# Mutating a minibinder against the HUA2-LIKE 2 CID domain

The target was the CID domain of Protein HUA2-LIKE 2 from Arabidopsis thaliana.

Target sequence: DVQSTRESYEDALCSLVRTKESIGRATCLAMDLMKFGVSAKAMEILAHTLESESNLKRRVDLFFLVDSIAQCSKGLKGDTGCVYLSAIQVILPRLLAAAVPAGATTQENRKQCLKVLKLWLERRILPESIVRHHIRELDSHS

Starting minibinder: SESKKKAQEVVKKLKALRDQYLTADDDEAKKKSLQNQIIALVDDPENKKLLKGYLESTDDIDSISAMIPIEKIVKAGKEEQQ

The two are predicted to dock like this:
Amino acid sequence: DVQSTRESYEDALCSLVRTKESIGRATCLAMDLMKFGVSAKAMEILAHTLESESNLKRRVDLFFLVDSIAQCSKGLKGDTGCVYLSAIQVILPRLLAAAVPAGATTQENRKQCLKVLKLWLERRILPESIVRHHIRELDSHS
Amino acid sequence: SESKKKAQEVVKKLKALRDQYLTADDDEAKKKSLQNQIIALVDDPENKKLLKGYLESTDDIDSISAMIPIEKIVKAGKEEQQ
Repeated sequence: DVQSTRESYEDALCSLVRTKESIGRATCLAMDLMKFGVSAKAMEILAHTLESESNLKRRVDLFFLVDSIAQCSKGLKGDTGCVYLSAIQVILPRLLAAAVPAGATTQENRKQCLKVLKLWLERRILPESIVRHHIRELDSHS
Repeated sequence: SESKKKAQEVVKKLKALRDQYLTADDDEAKKKSLQNQIIALVDDPENKKLLKGYLESTDDIDSISAMIPIEKIVKAGKEEQQ
């Protein structure tokens, strides 16, 4: 049911690591939550988890989950494919601010998030002008 | 290593097929053909061995990120065959 899926998703976020298996499991749970009609809540949980994370490497891992959700959504037909893509587009400034926090030690986070955004540009994940805007914003703080 | 290079070539082929699949829009025959090609590559026993070894050790996000939608395409295709 939706409650157990939400709990599993939260657990997957809590234990997320940079592996195909971990990111894939969390992505599948996010897609299940979308099918239950609670995708907005799923994205809020992800954004909050990312904002609350003290470990810089895990912030990158959580942003890689955003990437996985976005790329998997791109492959879906019709309005279903737009659900997470639209949500991500709206909160992308918040997600990037959390993934690449201010400070001298965030160069690796910026590098990895730029890599994701450039991939989004190449793969046409979000509108080009929006992705280019965020690339410029990230580059201007280097 | 030779195994790493071979695994990278398999991933490169899978990425190209994925990109074609994702941009085929409403062409269902083309999407099905691409899906079958992806399944054939993923199910090849030598490719399975190469991918497992490479993906367990790599820190390359592009390769990790690519495999997630590829596996969903494979799963969807196998479920349709049932």

All structures and binding outcomes here were computed, not measured.

## Design 1: L to M at position 22, S to I at position 65

The starting binder could not be placed reliably, so its L22 (helix 1) and S65 (helix 4) had no assignable contacts. The double mutant was far more likely to bind, by the model, and became the template.

M22 lay against target K74 and G75, and I65 against target F64, D67 and S68. Replacing a small hydroxyl with branched hydrocarbon beside an aromatic ring plausibly supplied an anchor, though either mutation could have contributed.

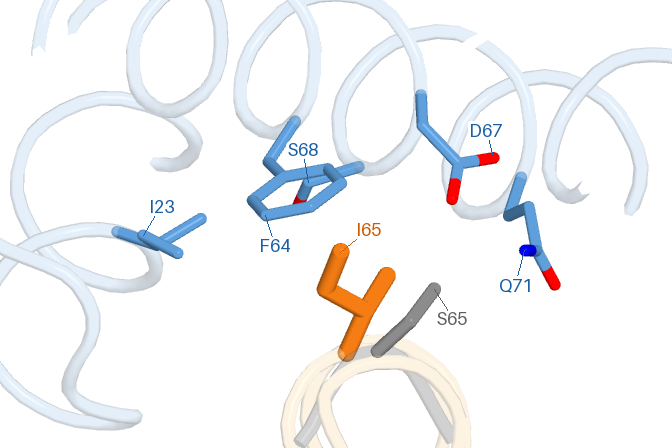
S to I at position 65 (old side chain gray, new orange), with target I23, F64, D67, S68 and Q71 in blue. Here and below, any dashes link polar atoms that lie close in one sampled model; some don't hold up in repeat predictions, and the text doesn't count them.

## Design 2: K to G at position 15, D to W at 62, I to H at 68

Binder K15, in helix 1, had no stable partner. In helix 4, D62 bridged to target R123 and touched L119 near the like-charged D67, while I68 covered target I23, G24, T27 and C72. The mutations were predicted to be severely deleterious and were dropped.

No reliable placement remained. Glycine may have loosened the helix, tryptophan crowded the interface, or histidine spoiled a largely nonpolar contact.

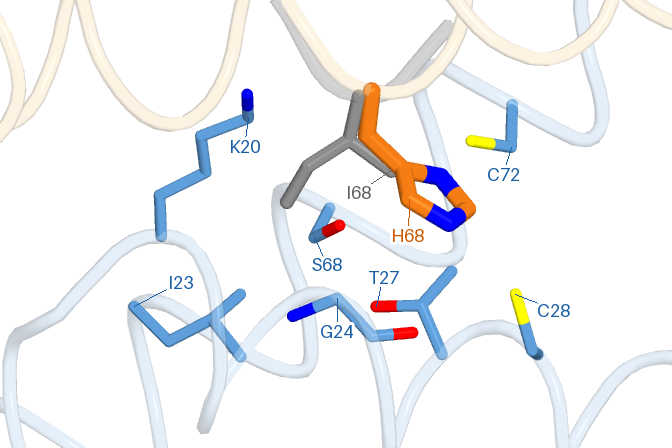
I to H at position 68, with target I23, G24, T27 and C72.

## Design 3: K to W at position 15, D to M at position 62

The binder's free K15 and its D62, paired with target R123, were replaced again, this time sparing I68. The result was far inferior by the score, and the template stood.

The binding position was again uncertain, leaving no contacts to explain the loss or separate the mutations.

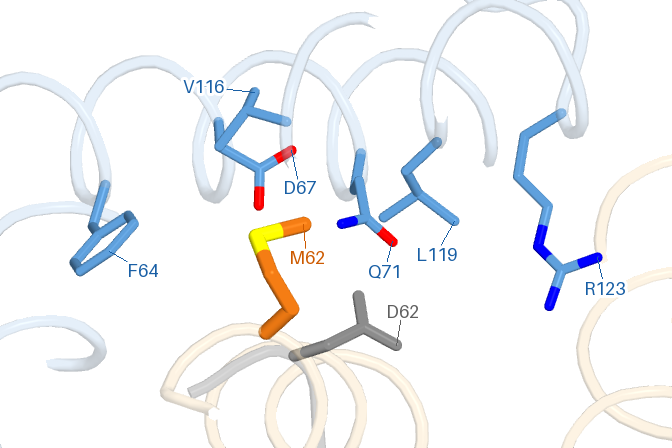
D to M at position 62, with target D67, L119 and R123.

## Design 4: K to E at position 5, T to V at 23, P to A at 69

In binder helix 1, K5 and T23 made no lasting contact; in helix 4, P69 touched target C72. The modelled interaction got stronger, and all three mutations were carried forward.

V23 met target R123 and R124, A69 met target Q71, and E5 stayed free. Binder Y21 gained a hydrogen bond to the target G75 backbone. Valine probably suited the arginines' hydrocarbon stems, and removing proline may have steadied helix 4, but neither effect was isolated.

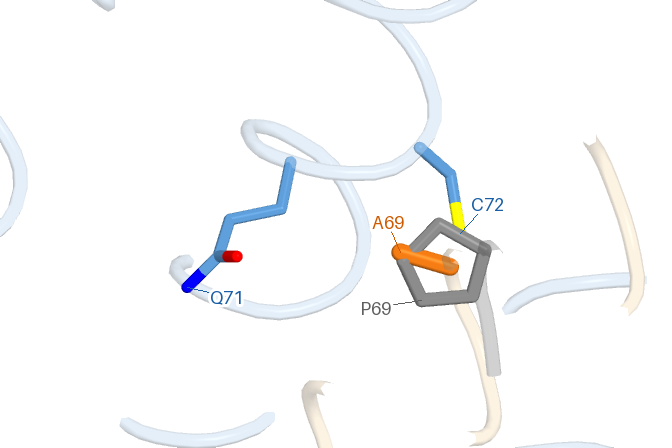
P to A at position 69, with target Q71 and C72.

## Design 5: A to S at position 66

Binder A66, in helix 4, had no consistent contact. With serine there, the design was predicted to bind more tightly and became the template.

S66 only grazed target R123. Elsewhere, the binder's V23 backbone hydrogen-bonded to target R124, I68 reached target K20, and A69 reached target C72. The gain belonged to this one mutation, perhaps through a small reseating of the binder.

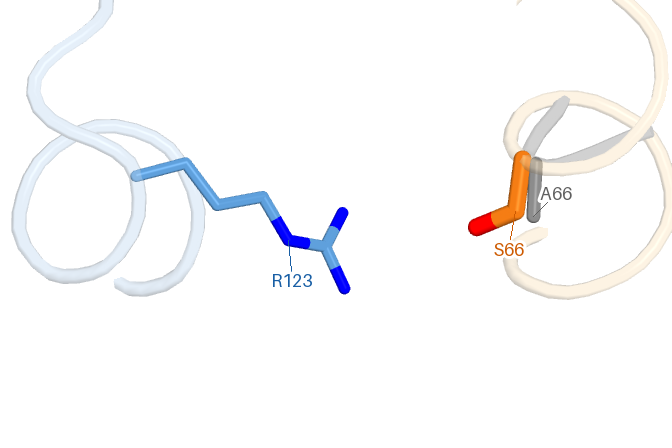
A to S at position 66, with target R123.

## Design 6: D to Y at position 62, A to N at position 69

Binder D62 formed a salt bridge with target R123, and A69 rested on target Q71 and C72. The mutant was predicted to bind more weakly and was set aside.

Y62 touched target F64, K115 and L119 and hydrogen-bonded to Q112, while N69 kept only target Q71. The salt bridge disappeared, and binder Y21 left target G75. The larger side chains may have gained local contacts at the expense of the overall fit.

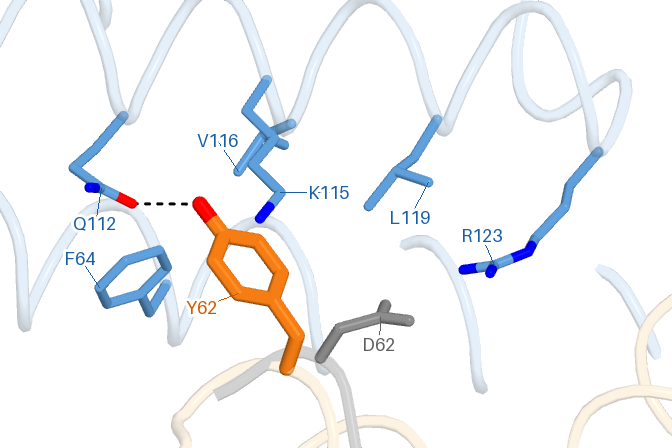
D to Y at position 62, with target F64, Q112, K115, L119 and R123.

## Design 7: R to Y at position 18, Y to F at position 21

In binder helix 1, R18 hydrogen-bonded to target Q71 but pressed against the positive target R123. Y21 lay on target G75 and bonded to its backbone. This design was slightly superior by the score and became the template.

Y18 kept both partners without the charge repulsion, a plausible source of the small gain. F21 merely brushed target G75, and binder S66 now hydrogen-bonded to target R123.

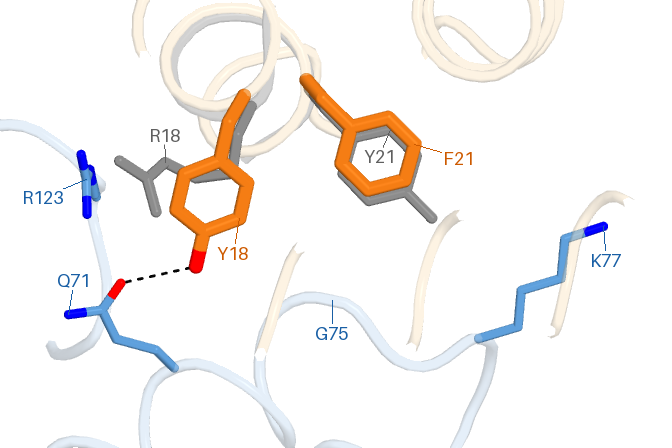
R to Y at position 18 and Y to F at 21, with target Q71, G75 and R123.

## Design 8: F to H at position 21, D to T at 62, E to D at 71

Binder F21 skimmed target G75, while D62 and E71 in helix 4 bridged to target R123 and K20, respectively. The set was predicted to be neutral and was not kept.

H21 remained marginal, D71 preserved its bridge, and T62 lightly touched target K115 and L119. Charge at position 62 thus seemed dispensable, suggesting bulk as a problem in the earlier replacements.

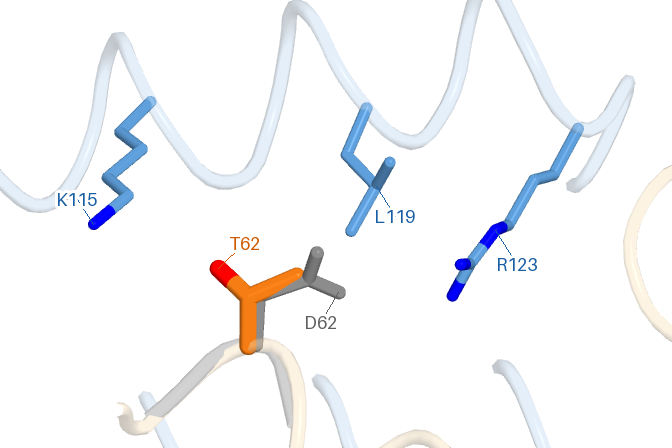
D to T at position 62, with target K115, L119 and R123.

## Design 9: I to V at position 61

Binder I61, in helix 4, leaned on target F64. The modelled interaction hardly changed, and the template stayed.

V61 touched target F64 and R18, so the shorter branched side chain apparently sufficed.

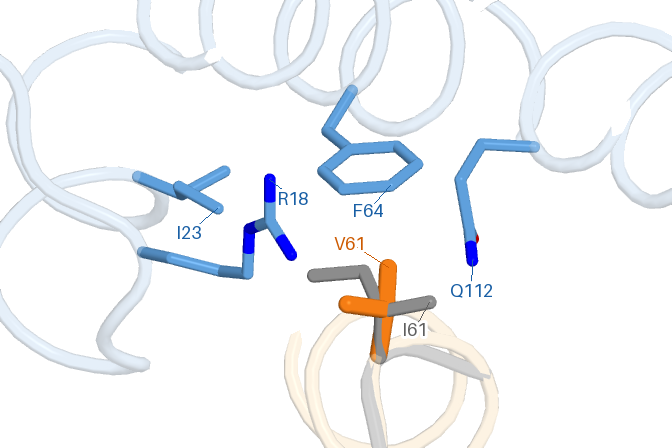
I to V at position 61, with target R18 and F64.

## Design 10: Y to R at position 18, M to N at 22, S to V at 66

Binder Y18 contacted target Q71 and R123, M22 lay on target Q71 and K74, and S66 hydrogen-bonded to target R123. The mutant was slightly less likely to bind, by the model, and was dropped.

Binder R18 bonded to target Q71 but brought positive charge back beside R123. N22 kept only target K74, V66 lacked the bonding hydroxyl, and binder V23 lost target R123 and R124. Any of these could explain the small decline.

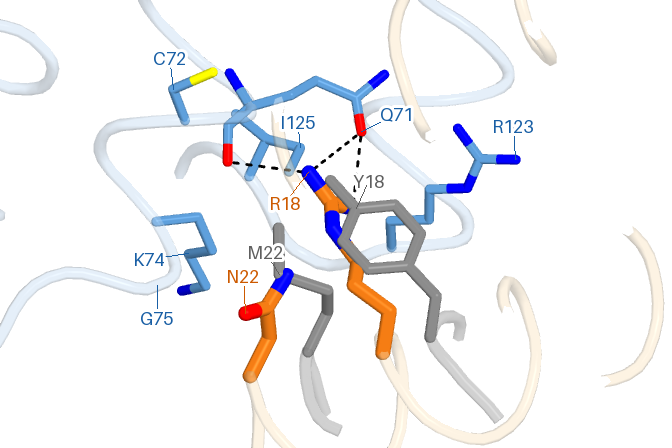
Y to R at position 18 and M to N at 22, with target Q71, K74 and R123.

## Design 11: I to Q at position 61, I to K at position 65

Both binder isoleucines touched target F64, and I65 also met target D67, S68 and Q71. Predicted binding stayed about level, so the template was retained.

Both new residues still reached target F64. Q61 added a hydrogen bond to the target R18 backbone, and K65 a salt bridge to target D67. These polar links may have offset poorer hydrophobic packing.

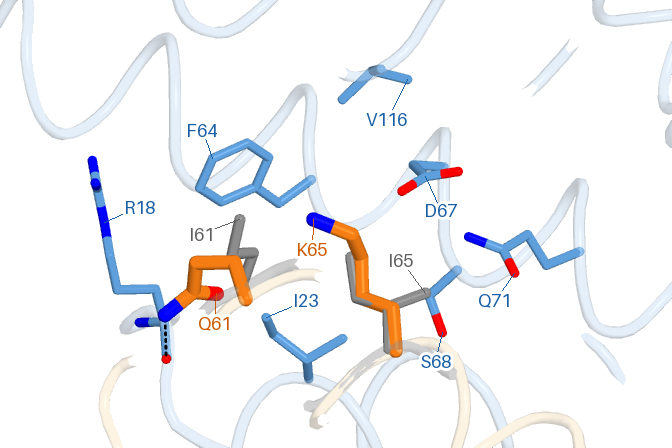
I to Q at position 61 and I to K at 65, with target R18, F64 and D67.

## Design 12: Y to D at position 18, I to V at position 68

Binder Y18 engaged target Q71 and R123, and I68 sat on target K20, I23 and G24. The modelled interaction got weaker, and neither mutation was kept.

D18 bridged to target R123 but lost Q71, and binder D62 and S66 lost their bonds to that arginine. V68 touched target G24 and T27. Aspartate may have competed for the arginine, or valine may have filled its site less well.

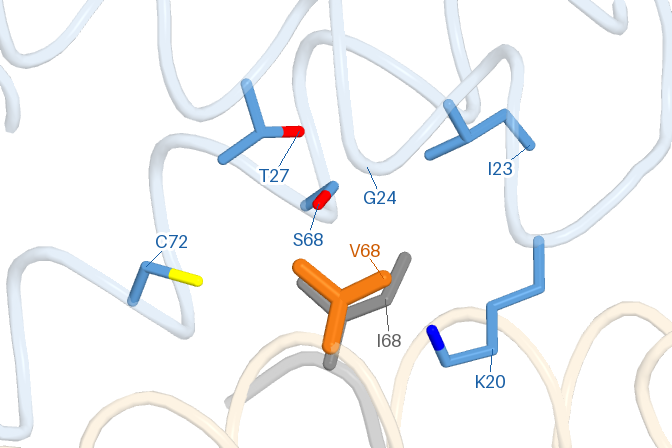
I to V at position 68, with target K20, I23, G24 and T27.

## Design 13: I to P at position 61

The only partner of binder I61 was target F64. Proline was predicted to be neutral and was not adopted.

P61 held the same contact. Its place near the start of helix 4, where proline disrupts little backbone hydrogen bonding, probably explained the tolerance.

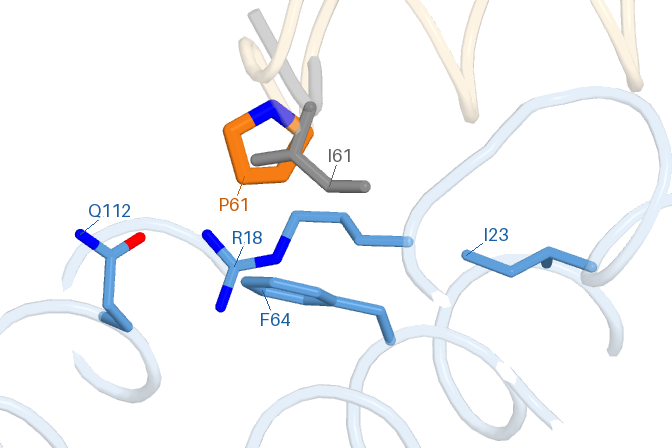
I to P at position 61, with target R18, I23 and F64.

## Design 14: Y to R at position 18, K to V at position 72

Binder Y18 bonded to target Q71 and lay on R123; K72, in helix 4, touched target C72. The design was far less likely to bind, by the model, and was discarded.

No trustworthy arrangement emerged, so contacts could not explain the drop. Arginine at binder position 18 had been tolerated before, which pointed to valine or the combination.

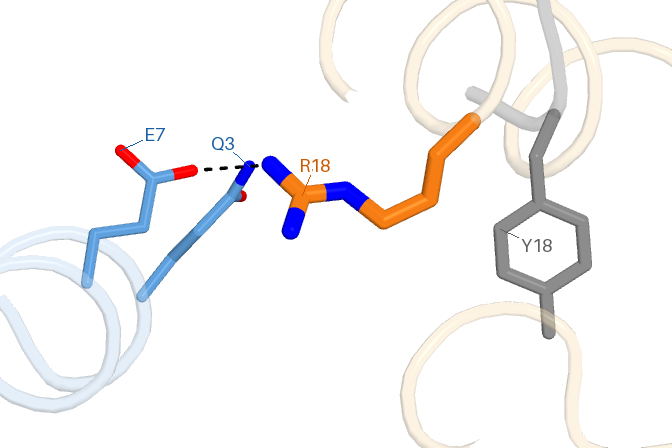
Y to R at position 18, with the old binder overlaid on the new pose and target Q3 and E7 drawn.

## Design 15: Y to F at position 18, V to A at 23, E to K at 71

Binder Y18 met target Q71 and R123, V23 met target R123 and R124, and E71 paired with target K20. The mutant was about equal by the score, leaving the template unchanged.

F18 kept target R123, A23 kept target R124, and K71 faced the like-charged target K20. New salt bridges from binder D25 and E28 to target K74 and K77 may have compensated for the losses.

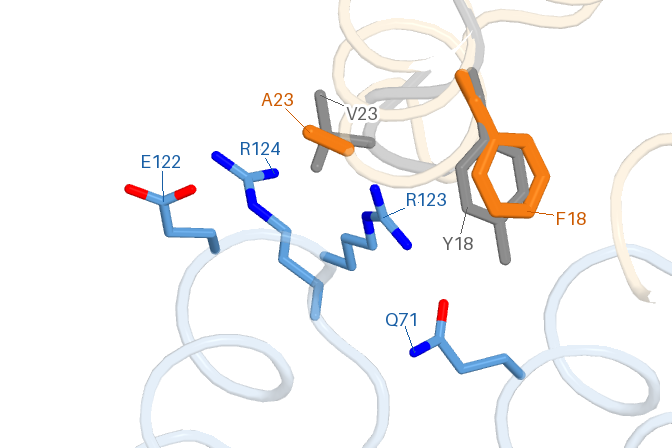
Y to F at position 18 and V to A at 23, with target Q71, R123 and R124.

## Design 16: K to F at position 15, F to Y at position 21

Binder K15 and F21 made only glancing contact with target R123 and G75, respectively. The pair was predicted to be neutral and was not carried forward.

F15 found no stable partner. Y21 regained its bond to the target G75 backbone, while binder D62 lost its salt bridge. Neither mutated position appeared decisive here.

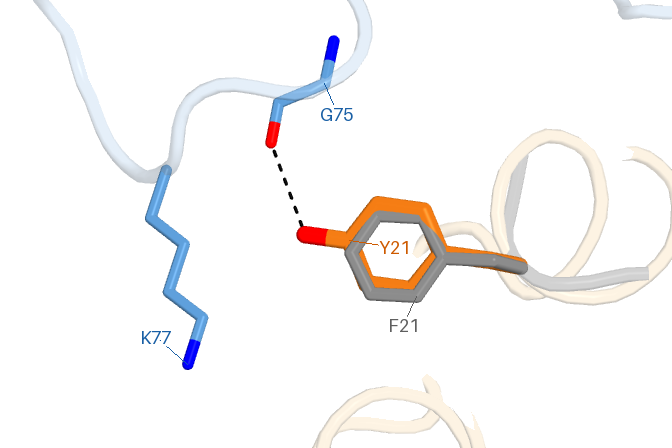
F to Y at position 21, with target G75 and K77.

## Design 17: I to Q at position 65

Binder I65 spanned target F64, D67, S68 and Q71. The glutamine variant was predicted to bind more weakly, so isoleucine stayed.

Q65 hydrogen-bonded to target Q71 but lost F64, and binder A69 left target Q71 and C72. Isoleucine and lysine had both reached the aromatic ring, suggesting that covering it mattered more than an added hydrogen bond.

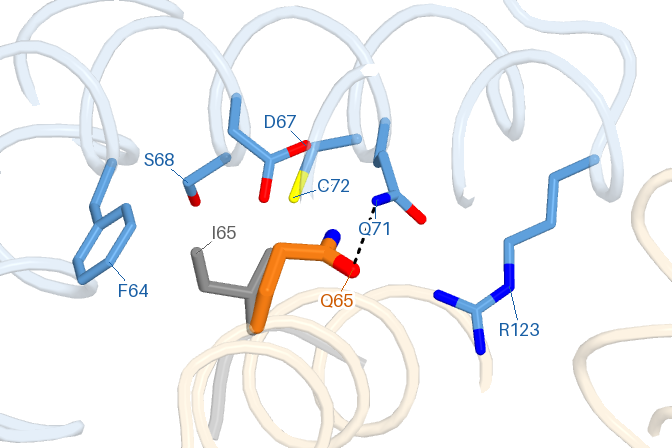
I to Q at position 65, with target F64, D67, S68 and Q71.

## Design 18: K to V at position 72, E to A at position 80

In binder helix 4, K72 touched target C72 and E80 bridged to target K77. The mutations were predicted to be slightly deleterious and were dropped.

V72 met target C72 and L76, while A80 had no partner. The lost bridge, or binder K75 approaching target K35, may have cost a little, although binder E28 picked up target K77. Valine alone seemed unlikely to explain design 14.

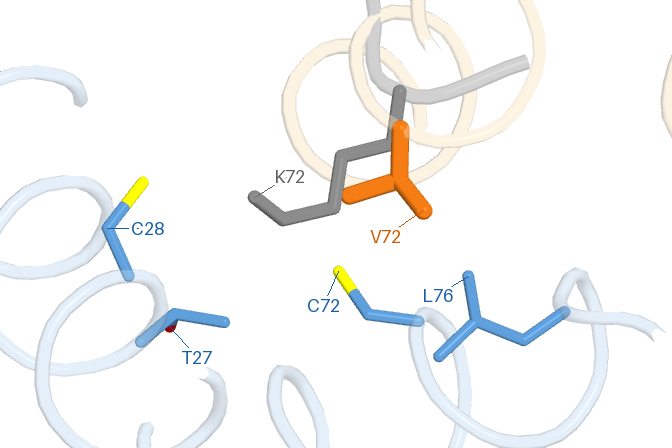
K to V at position 72, with target C72 and L76.

## The resulting binder

Design 7 was the best overall, far superior to the start by the score. It combined the mutations of designs 1, 4, 5 and 7.

Final sequence: SESKEKAQEVVKKLKALYDQFMVADDDEAKKKSLQNQIIALVDDPENKKLLKGYLESTDDIDSIISMIAIEKIVKAGKEEQQ

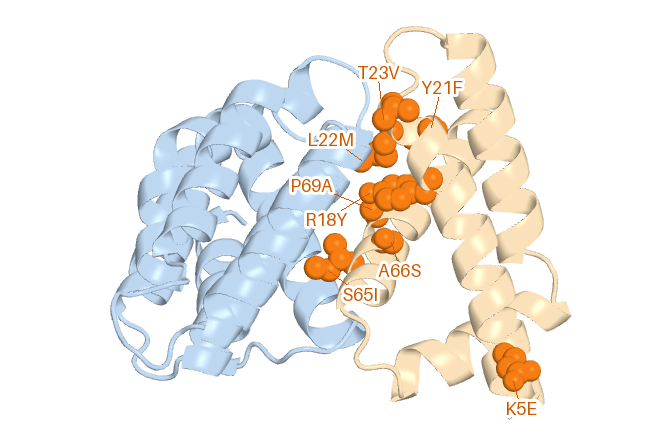
The final complex, with the target pale blue, the binder pale orange and side chains differing from the start as orange spheres.

The predictions favored a nonpolar face on binder helix 4: I65 reaching target F64, I68 over target K20, I23 and G24, and a small A69 against target Q71 and C72. Serine beat alanine at position 66, beside target R123. Position 61 accepted several side chains, all of which touched target F64.

On binder helix 1, they favored an uncharged aromatic at position 18 against target R123, methionine at 22 against target Q71 and K74, and a small nonpolar residue at 23 against target R124, although these preferences came from combined mutations. Acidic binder residues paired with the surrounding lysines and arginines, but individual salt bridges appeared replaceable.

The predictions argued against glutamine at position 65 and, less directly, against bulky residues at 62, replacing I68, and combining arginine at 18 with valine at 72.